The starting design is a 118-residue nanobody that sits against the strands and loops of a DUF3081 domain-containing protein from Shewanella colwelliana, using all three complementarity-determining regions (CDRs) and part of its framework. Every verdict on binding here, like every structure, is computed rather than measured.

Target sequence: METQIKFTKALLAYSRVTHCGEKTARGYQFNDVEVWADFDGYTCYMQSGGVTLTLLFHGKFLLEYDSRDKLKRFIRQLDKLAH

Starting nanobody: QVQLQESGGGLVQPGGSLRLSCIASGRTSSLFKMGWFRQVPGKERTFVSGIILSLGDTYYVNSVKGRFTISRDRAKNTVYLQMNSLKPEDTAVYYCAAQPHKGTDGYWGQGTQVTVSS

The predicted pose of the binder on its target:
């Protein structure tokens, strides 16, 4: 399942939200996707519909989700934001 | 609540070494990462190195790669920064920092001065 997420696509989606989104208390939101970074700027978070993607260094990431349907919806949101 | 206490700073000549320590106490089981920042007077605090506590993975700002090494002693809730081949531009107050997962804020120590000078 996680093999459908490409790190470079996730970075493009992250960038799209920071450039096109509205500022929130912790980051930016565009449509139903929120993104933010931690205090060192080396960890980035993307969250939508109960799914959290944590972007680490060197192409590593972590996923938190509780259903495949939610993850599929999240992947579609990433694809839309990245093109 | 997490409290951080740094130690190990001092005055050292260029090319020398120092080892910084940071002891974490309190609710440390919630922490996702720990790391080091540094600050020169009149400038913003900048990232130096970090470690993902659950994974053990380490990462560094480019200017310190190959010279600095971050490590952790799990039994002591302590993170170390071994600083080798020190340069005058490494002179700064070094702060230990810790952060829970998905947080934007973190916990900070009080800082320890590192001075690299002839």
């Amino acid at each position: 399942m996680e093999t459908q997420i490409k790190f470079t696509k996730a970075l493009l989606a992250y960038s799209r939200v920071t450039h096109c989104g509205e500022k929130t208390a912790r980051g930016y939101q565009f449509n139903d996707v929120e993104v933010w970074a931690d205090f060192d700027g080396y960890t980035c978070y993307m969250q939508s519909g109960g799914v959290t993607l944590t972007l680490l260094f060197h192409g590593k990431f972590l996923l938190e989700y509780d259903s495949r349907d939610k993850l599929k919806r999240f992947i579609r949101q990433l694809d839309k934001l990245a093109h | 609540q997490v409290q951080l206490q740094e130690s190990g700073g001092g005055l050292v000549q260029p090319g020398g070494s120092l080892r910084l320590s940071c002891i974490a106490s309190g609710r440390t089981s919630s922490l996702f990462k720990m790391g080091w920042f540094r600050q020169v007077p009149g400038k913003e605090r900048t990232f130096v190195s970090g470690i993902i506590l659950s994974l053990g993975d380490t990462y560094y700002v480019n200017s310190v790669k190959g010279r600095f090494t971050i490590s952790r002693d799990r039994a002591k809730n302590t993170v170390y920064l071994q600083m080798n081949s020190l340069k005058p531009e490494d002179t700064a107050v070094y702060y230990c920092a810790a952060q829970p997962h998905k947080g934007t804020d973190g916990y900070w120590g009080q800082g320890t001065q590192v001075t690299v000078s002839s």

Numbering runs sequentially along each chain, without an antibody scheme. The binder's framework residues Phe37, Phe47 and Trp108 cover a target loop carrying Phe39, Asp40 and Tyr42, while its Lys33 forms salt bridges with target Asp38 and Asp40. CDR2 meets target Phe57 and Lys60, and CDR3 lies across target Trp36 and Tyr45.

Round 1 tries Lys102Gly in CDR3, and predicted binding is about unchanged. The lysine rests against target Trp36, Tyr45 and Thr52 and forms a salt bridge with Glu64. Glycine gives up those contacts but keeps the backbone hydrogen bonds to Trp36 and Tyr45, suggesting that the main chain matters more here than the side chain. The starting design stays in place.

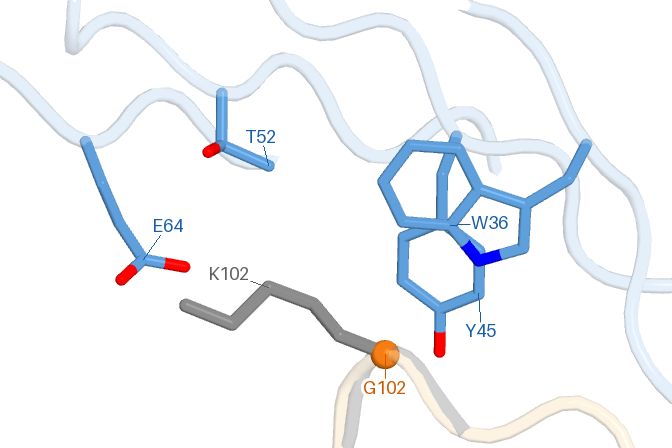
Lys102Gly beside target Trp36, Tyr45, Thr52 and Glu64, with the old side chain in gray, the new residue in orange and the target's residues in blue. Throughout, dashed lines are the polar contacts of just the one model drawn; the text counts only contacts that most of the models share.

Round 2 pairs Lys102Arg with Gly103Pro, and the modelled interface deteriorates sharply. No reliable pose emerges, so the new contacts are unknown. Arginine preserves the charge, whereas proline restricts the backbone right beside the hydrogen bonds of binder residue 102. That makes proline a plausible culprit, though the two effects cannot be separated.

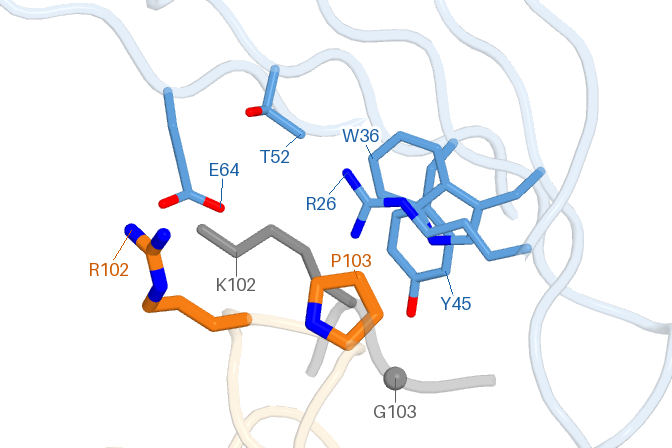
Lys102Arg and Gly103Pro, with target Arg26, Trp36, Tyr45, Thr52 and Glu64.

In round 3, Tyr59Ser in CDR2 is predicted to diminish binding. The tyrosine hydrogen-bonds to target Asp40 and lays its ring against Tyr42 and Phe57. The variant cannot be placed with confidence, but serine, despite its hydroxyl, is probably too short for either job.

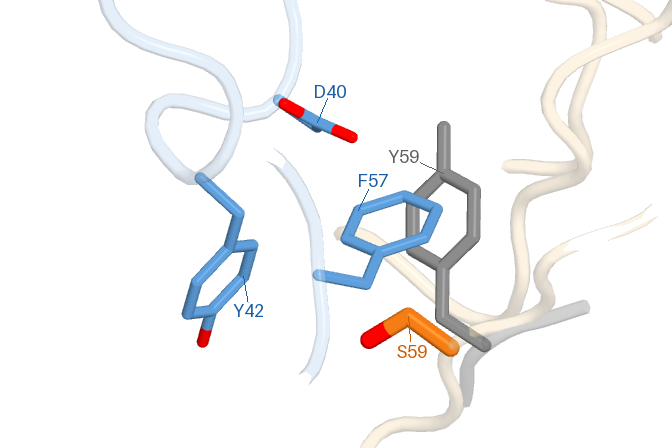
Tyr59Ser, with target Asp40, Tyr42 and Phe57.

Round 4 combines Tyr59Met and Gly103Ile, which together are expected to hurt badly. Methionine lacks both the ring and the hydroxyl that reaches target Asp40, while isoleucine adds branched bulk where glycine only grazes target Trp36, Asp38 and Tyr45. Either could contribute, and the pose is too uncertain to say more.

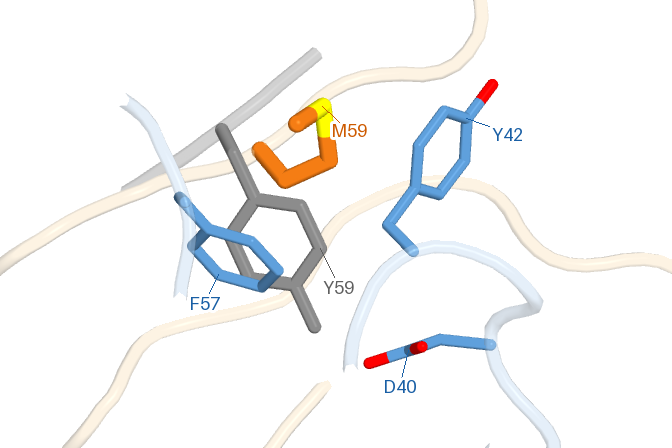
Tyr59Met, with target Asp40, Tyr42 and Phe57.

With Phe32Asn and Gly106Arg in round 5, the modelled interface deteriorates severely. The binder's Phe32, in CDR1, leans on target Leu56 and Leu62, a greasy patch poorly suited to a polar amide. Arginine meanwhile puts a long, charged side chain where glycine skims target Phe39. No dependable pose results, and neither substitution can be blamed alone.

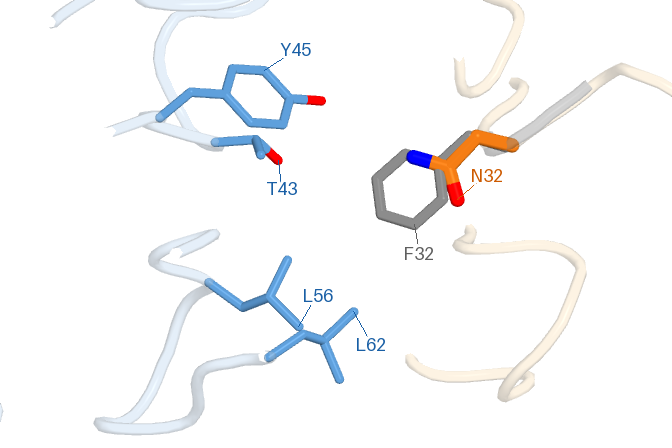
Phe32Asn laid onto the earlier design's pose, with target Thr43, Tyr45, Leu56 and Leu62.

Round 6 makes Leu55Ala in CDR2, which is predicted to diminish binding greatly. The leucine has only glancing contact with target Leu56, yet the variant finds no convincing placement. The contacts do not explain this; perhaps leucine supports the shape of its own loop.

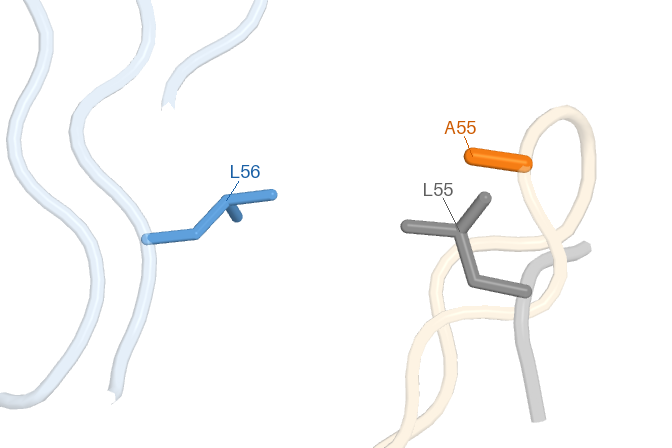
Leu55Ala, with target Leu56.

Phe32Tyr, in round 7, is expected to hurt. It adds just a hydroxyl to the ring that meets target Leu56 and Leu62. Burying a polar group without a good hydrogen-bond partner is costly, which may be the trouble, although the variant's pose is unreliable.

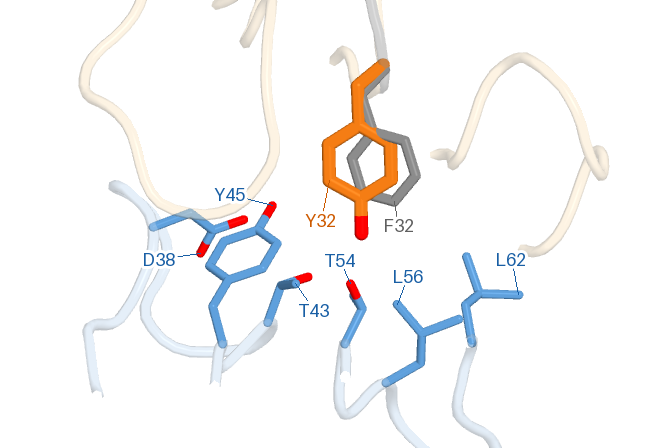
Phe32Tyr laid onto the earlier design's pose, with target residues including Thr43, Tyr45, Leu56 and Leu62.

Round 8 introduces Gly103Ala, and the modelled interface improves. Alanine only brushes target Asp38 and Tyr45, much as glycine does, so new packing is an unlikely cause. Its methyl group may instead steady CDR3 by narrowing the conformations open to the backbone. This variant becomes the best design so far.

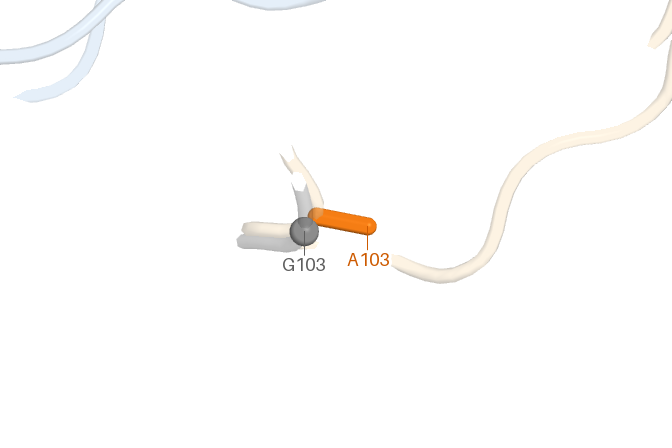
Gly103Ala, with no target residue near enough to be drawn.

Round 9 adds Gln99Asn and Pro100Lys, a pair predicted to boost binding. The glutamine lies against target Asp38 and Phe39, while the shorter asparagine keeps only Phe39. Neither proline nor lysine at binder position 100 makes a lasting target contact. Altered loop geometry or extra positive charge near an acidic surface might be responsible, but neither substitution can claim the credit. Both are carried forward with Ala103.

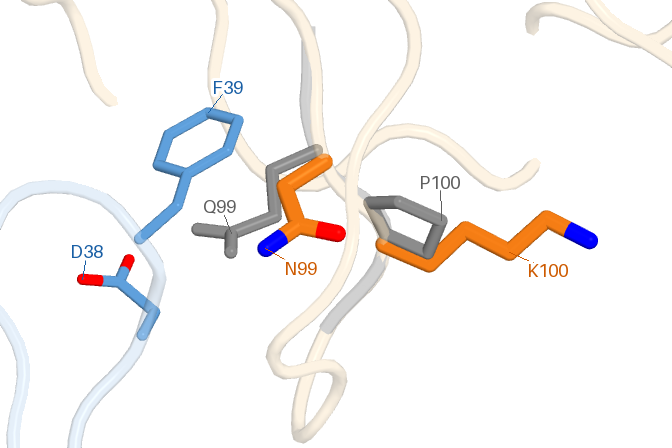
Gln99Asn and Pro100Lys, with target Asp38 and Phe39.

In round 10, Ala98Tyr is expected to hurt a great deal. The alanine sits at the base of CDR3, scarcely reaching target Phe39, and the variant has no trustworthy pose. A large ring may simply not fit there without displacing the loop.

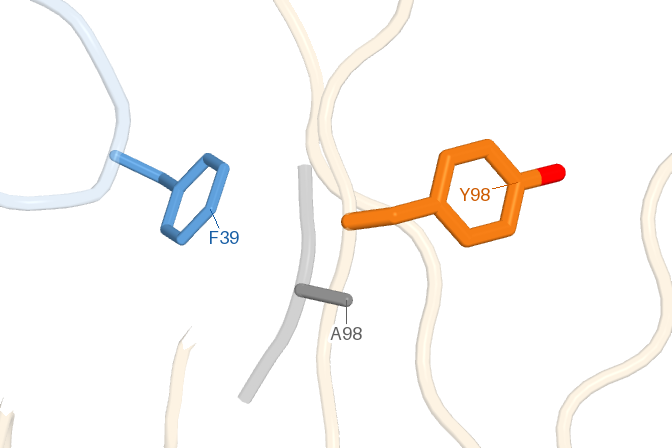
Ala98Tyr, with target Phe39.

Thr58Phe, in round 11, leaves predicted binding about level with the best design so far. Both residues make only marginal contact with target Phe57, and elsewhere the binder's Phe32 loses its packing on target Leu56. The added ring seems to find nothing useful to cover, and it is not kept.

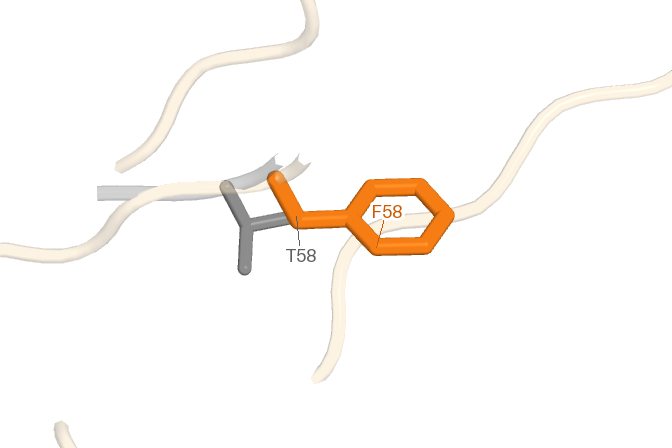
Thr58Phe, with no target residue near enough to be drawn.

Round 12 tries Asn99Asp, and the modelled interface deteriorates markedly. Asparagine rests on target Phe39, whereas aspartate, almost identical in shape, brings a negative charge close to target Asp38. Repulsion is the likely explanation. Elsewhere, binder Ile52 gains contact with target Leu56, and binder Tyr59 stops packing against target Asp40.

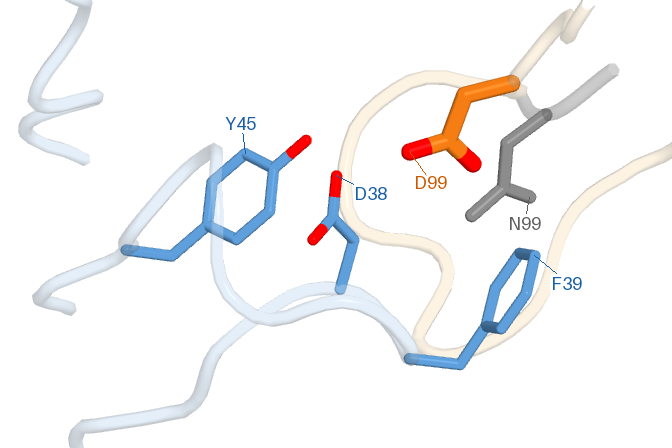
Asn99Asp, with target Asp38, Phe39 and Tyr45.

In round 13, Thr104Trp in CDR3 is predicted to diminish binding. Threonine fits against both Arg26 and Trp36 of the target, but tryptophan retains only Arg26. The larger side chain apparently cannot settle into the space that the compact one uses.

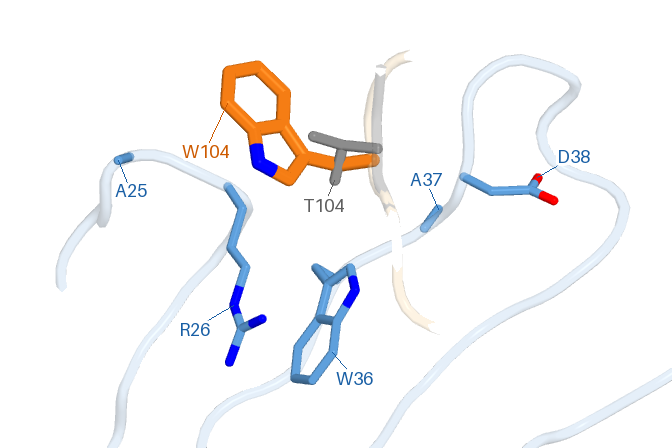
Thr104Trp, with target Ala25, Arg26, Trp36, Ala37 and Asp38.

Round 14 brings Lys102Phe, which is expected to hurt. Phenylalanine keeps the backbone hydrogen bonds and the packing with target Trp36, Tyr45 and Thr52, and binder Thr104 gains a backbone hydrogen bond to target Phe39. The salt bridge to target Glu64 disappears, but glycine loses it too in round 1, with little effect. The cost may therefore come from placing a rigid, nonpolar ring near that carboxylate.

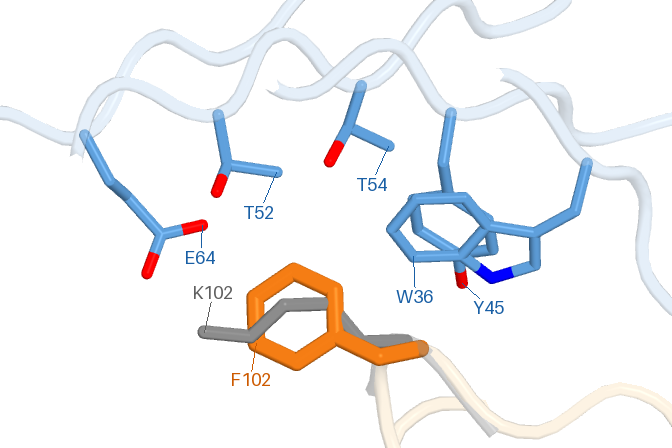
Lys102Phe, with target Trp36, Tyr45, Thr52, Thr54 and Glu64.

Tyr59Arg and Asn99Ala arrive together in round 15, and the modelled interface deteriorates. Arginine still lies against target Tyr42 and Phe57, and alanine against Phe39, but the hydrogen bond to target Asp40 is gone. Binder Phe47 also loses contact with Asp40, while binder Thr104 gains its backbone bond to Phe39. A looser hold on Asp40 would fit the earlier results at position 59, though the alanine may contribute.

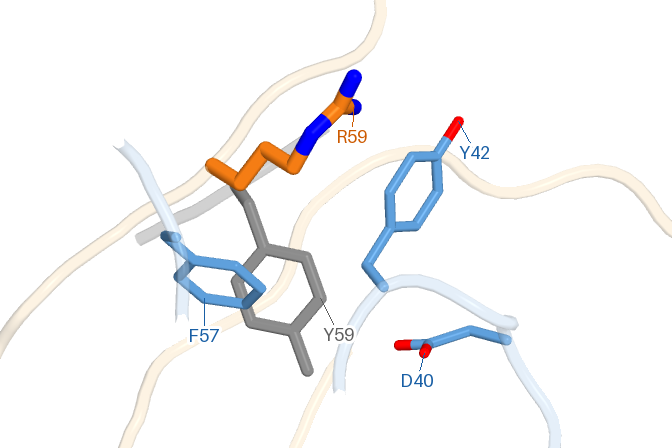
Tyr59Arg, with target Asp40, Tyr42 and Phe57.

Round 16 makes Ile52Leu in CDR2, which is expected to make little difference. Leucine keeps the contact with target Phe57 and also reaches Leu56, but packing is lost between binder Phe32 and target Leu62, and between binder Tyr59 and target Asp40. The changes appear to cancel, and isoleucine stays.

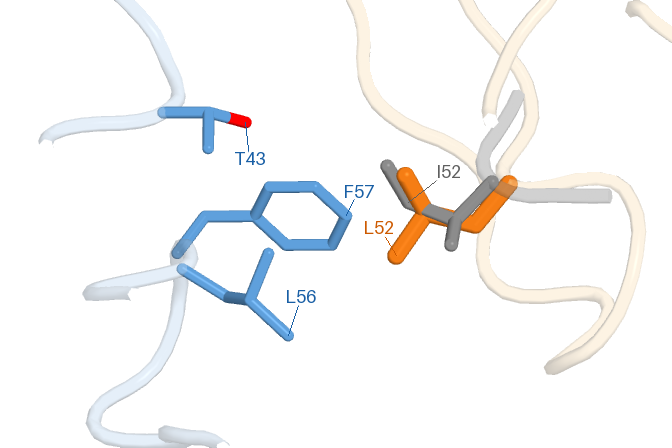
Ile52Leu, with target Thr43, Leu56 and Phe57.

Phe32Leu, in round 17, is predicted to diminish binding. Leucine lets go of target Leu56 and Leu62 and merely skirts Thr43 and Tyr45. The backbone bond from binder Thr104 to target Phe39 appears again, without making up the difference. Taken with the tyrosine result, this suggests that the site needs both the reach and the nonpolar character of phenylalanine.

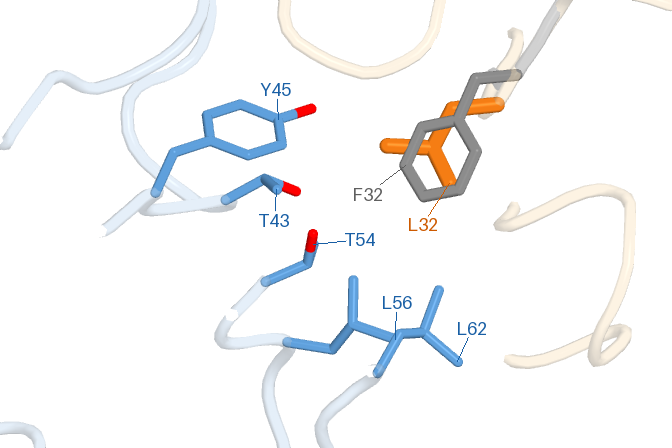
Phe32Leu, with target Thr43, Tyr45, Thr54, Leu56 and Leu62.

Round 18 tries Asp57Glu in CDR2, which is expected to help. Both acids rest on target Phe57 and form a salt bridge with Lys60, although glutamate no longer packs against that lysine. No new partner explains the gain, but the extra methylene may let the charges meet with less strain. Glu57 joins the best design so far.

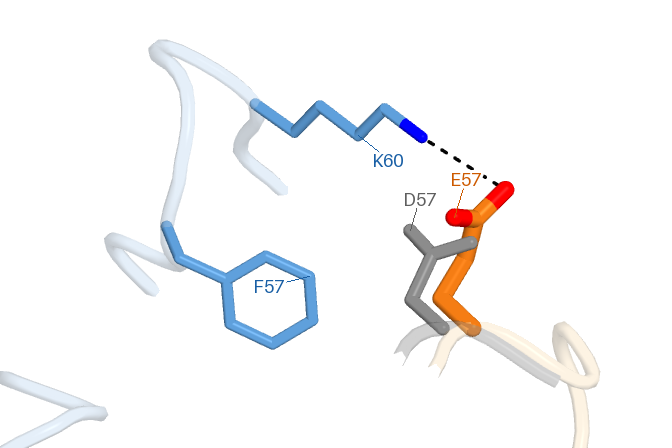
Asp57Glu, with target Phe57 and Lys60.

In round 19, Ala103Gly restores the original residue, and the modelled interface deteriorates. Either residue only grazes target Asp38 and Tyr45. With glycine, binder Lys33 gains packing on target Asp38 and Phe39, while binder Thr104 loses target Arg26. The result agrees with round 8 and with the idea that alanine acts through loop shape, so Ala103 is retained.

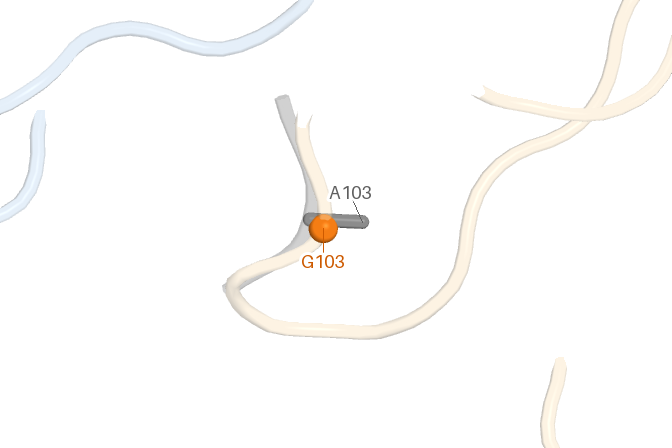
Ala103Gly, with no target residue near enough to be drawn.

The best design overall is that of round 18, carrying Asp57Glu, Gln99Asn, Pro100Lys and Gly103Ala. Together these substitutions are predicted to boost binding greatly over the start. The interface is modelled with confidence, preserves nearly all the original contacts, and includes the backbone hydrogen bond between binder Thr104 and target Phe39.

Final nanobody: QVQLQESGGGLVQPGGSLRLSCIASGRTSSLFKMGWFRQVPGKERTFVSGIILSLGETYYVNSVKGRFTISRDRAKNTVYLQMNSLKPEDTAVYYCAANKHKATDGYWGQGTQVTVSS

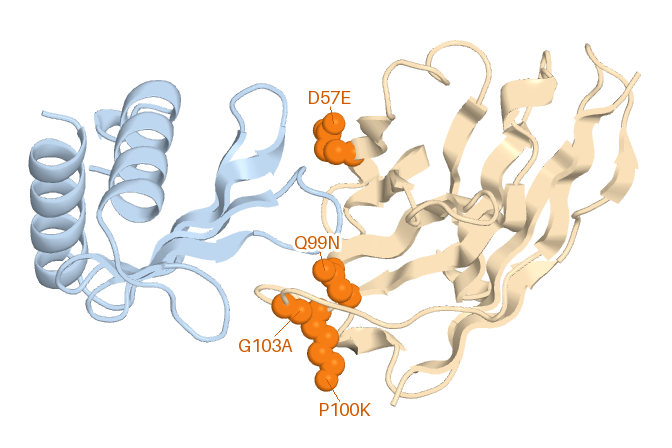
The whole final complex, with the target in pale blue, the binder in pale orange and the side chains that differ from the start as orange spheres.

Against this target, the predictions favor aromatic cover for exposed nonpolar patches, bordered by matching charges. On the binder, they favor phenylalanine at 32 for target Leu56 and Leu62, tyrosine at 59 for target Asp40, Tyr42 and Phe57, and glutamate at 57 opposite target Lys60. The binder's Leu55 is worth keeping despite its slight contact. Its Lys33, Phe37, Phe47, His101 and Trp108 also carry the modelled interface, though alternatives to them are untested.

In CDR3, the predictions favor compact residues, with alanine at 98 and 103 and threonine at 104, along with the pairing of Asn99 and Lys100. Position 102 appears to work mainly through its backbone, accepting lysine or glycine more readily than phenylalanine. The things to avoid are negative charge beside target Asp38, large rings at binder positions 98 and 104, and smaller or more polar replacements for the binder's aromatic residues at 32 and 59.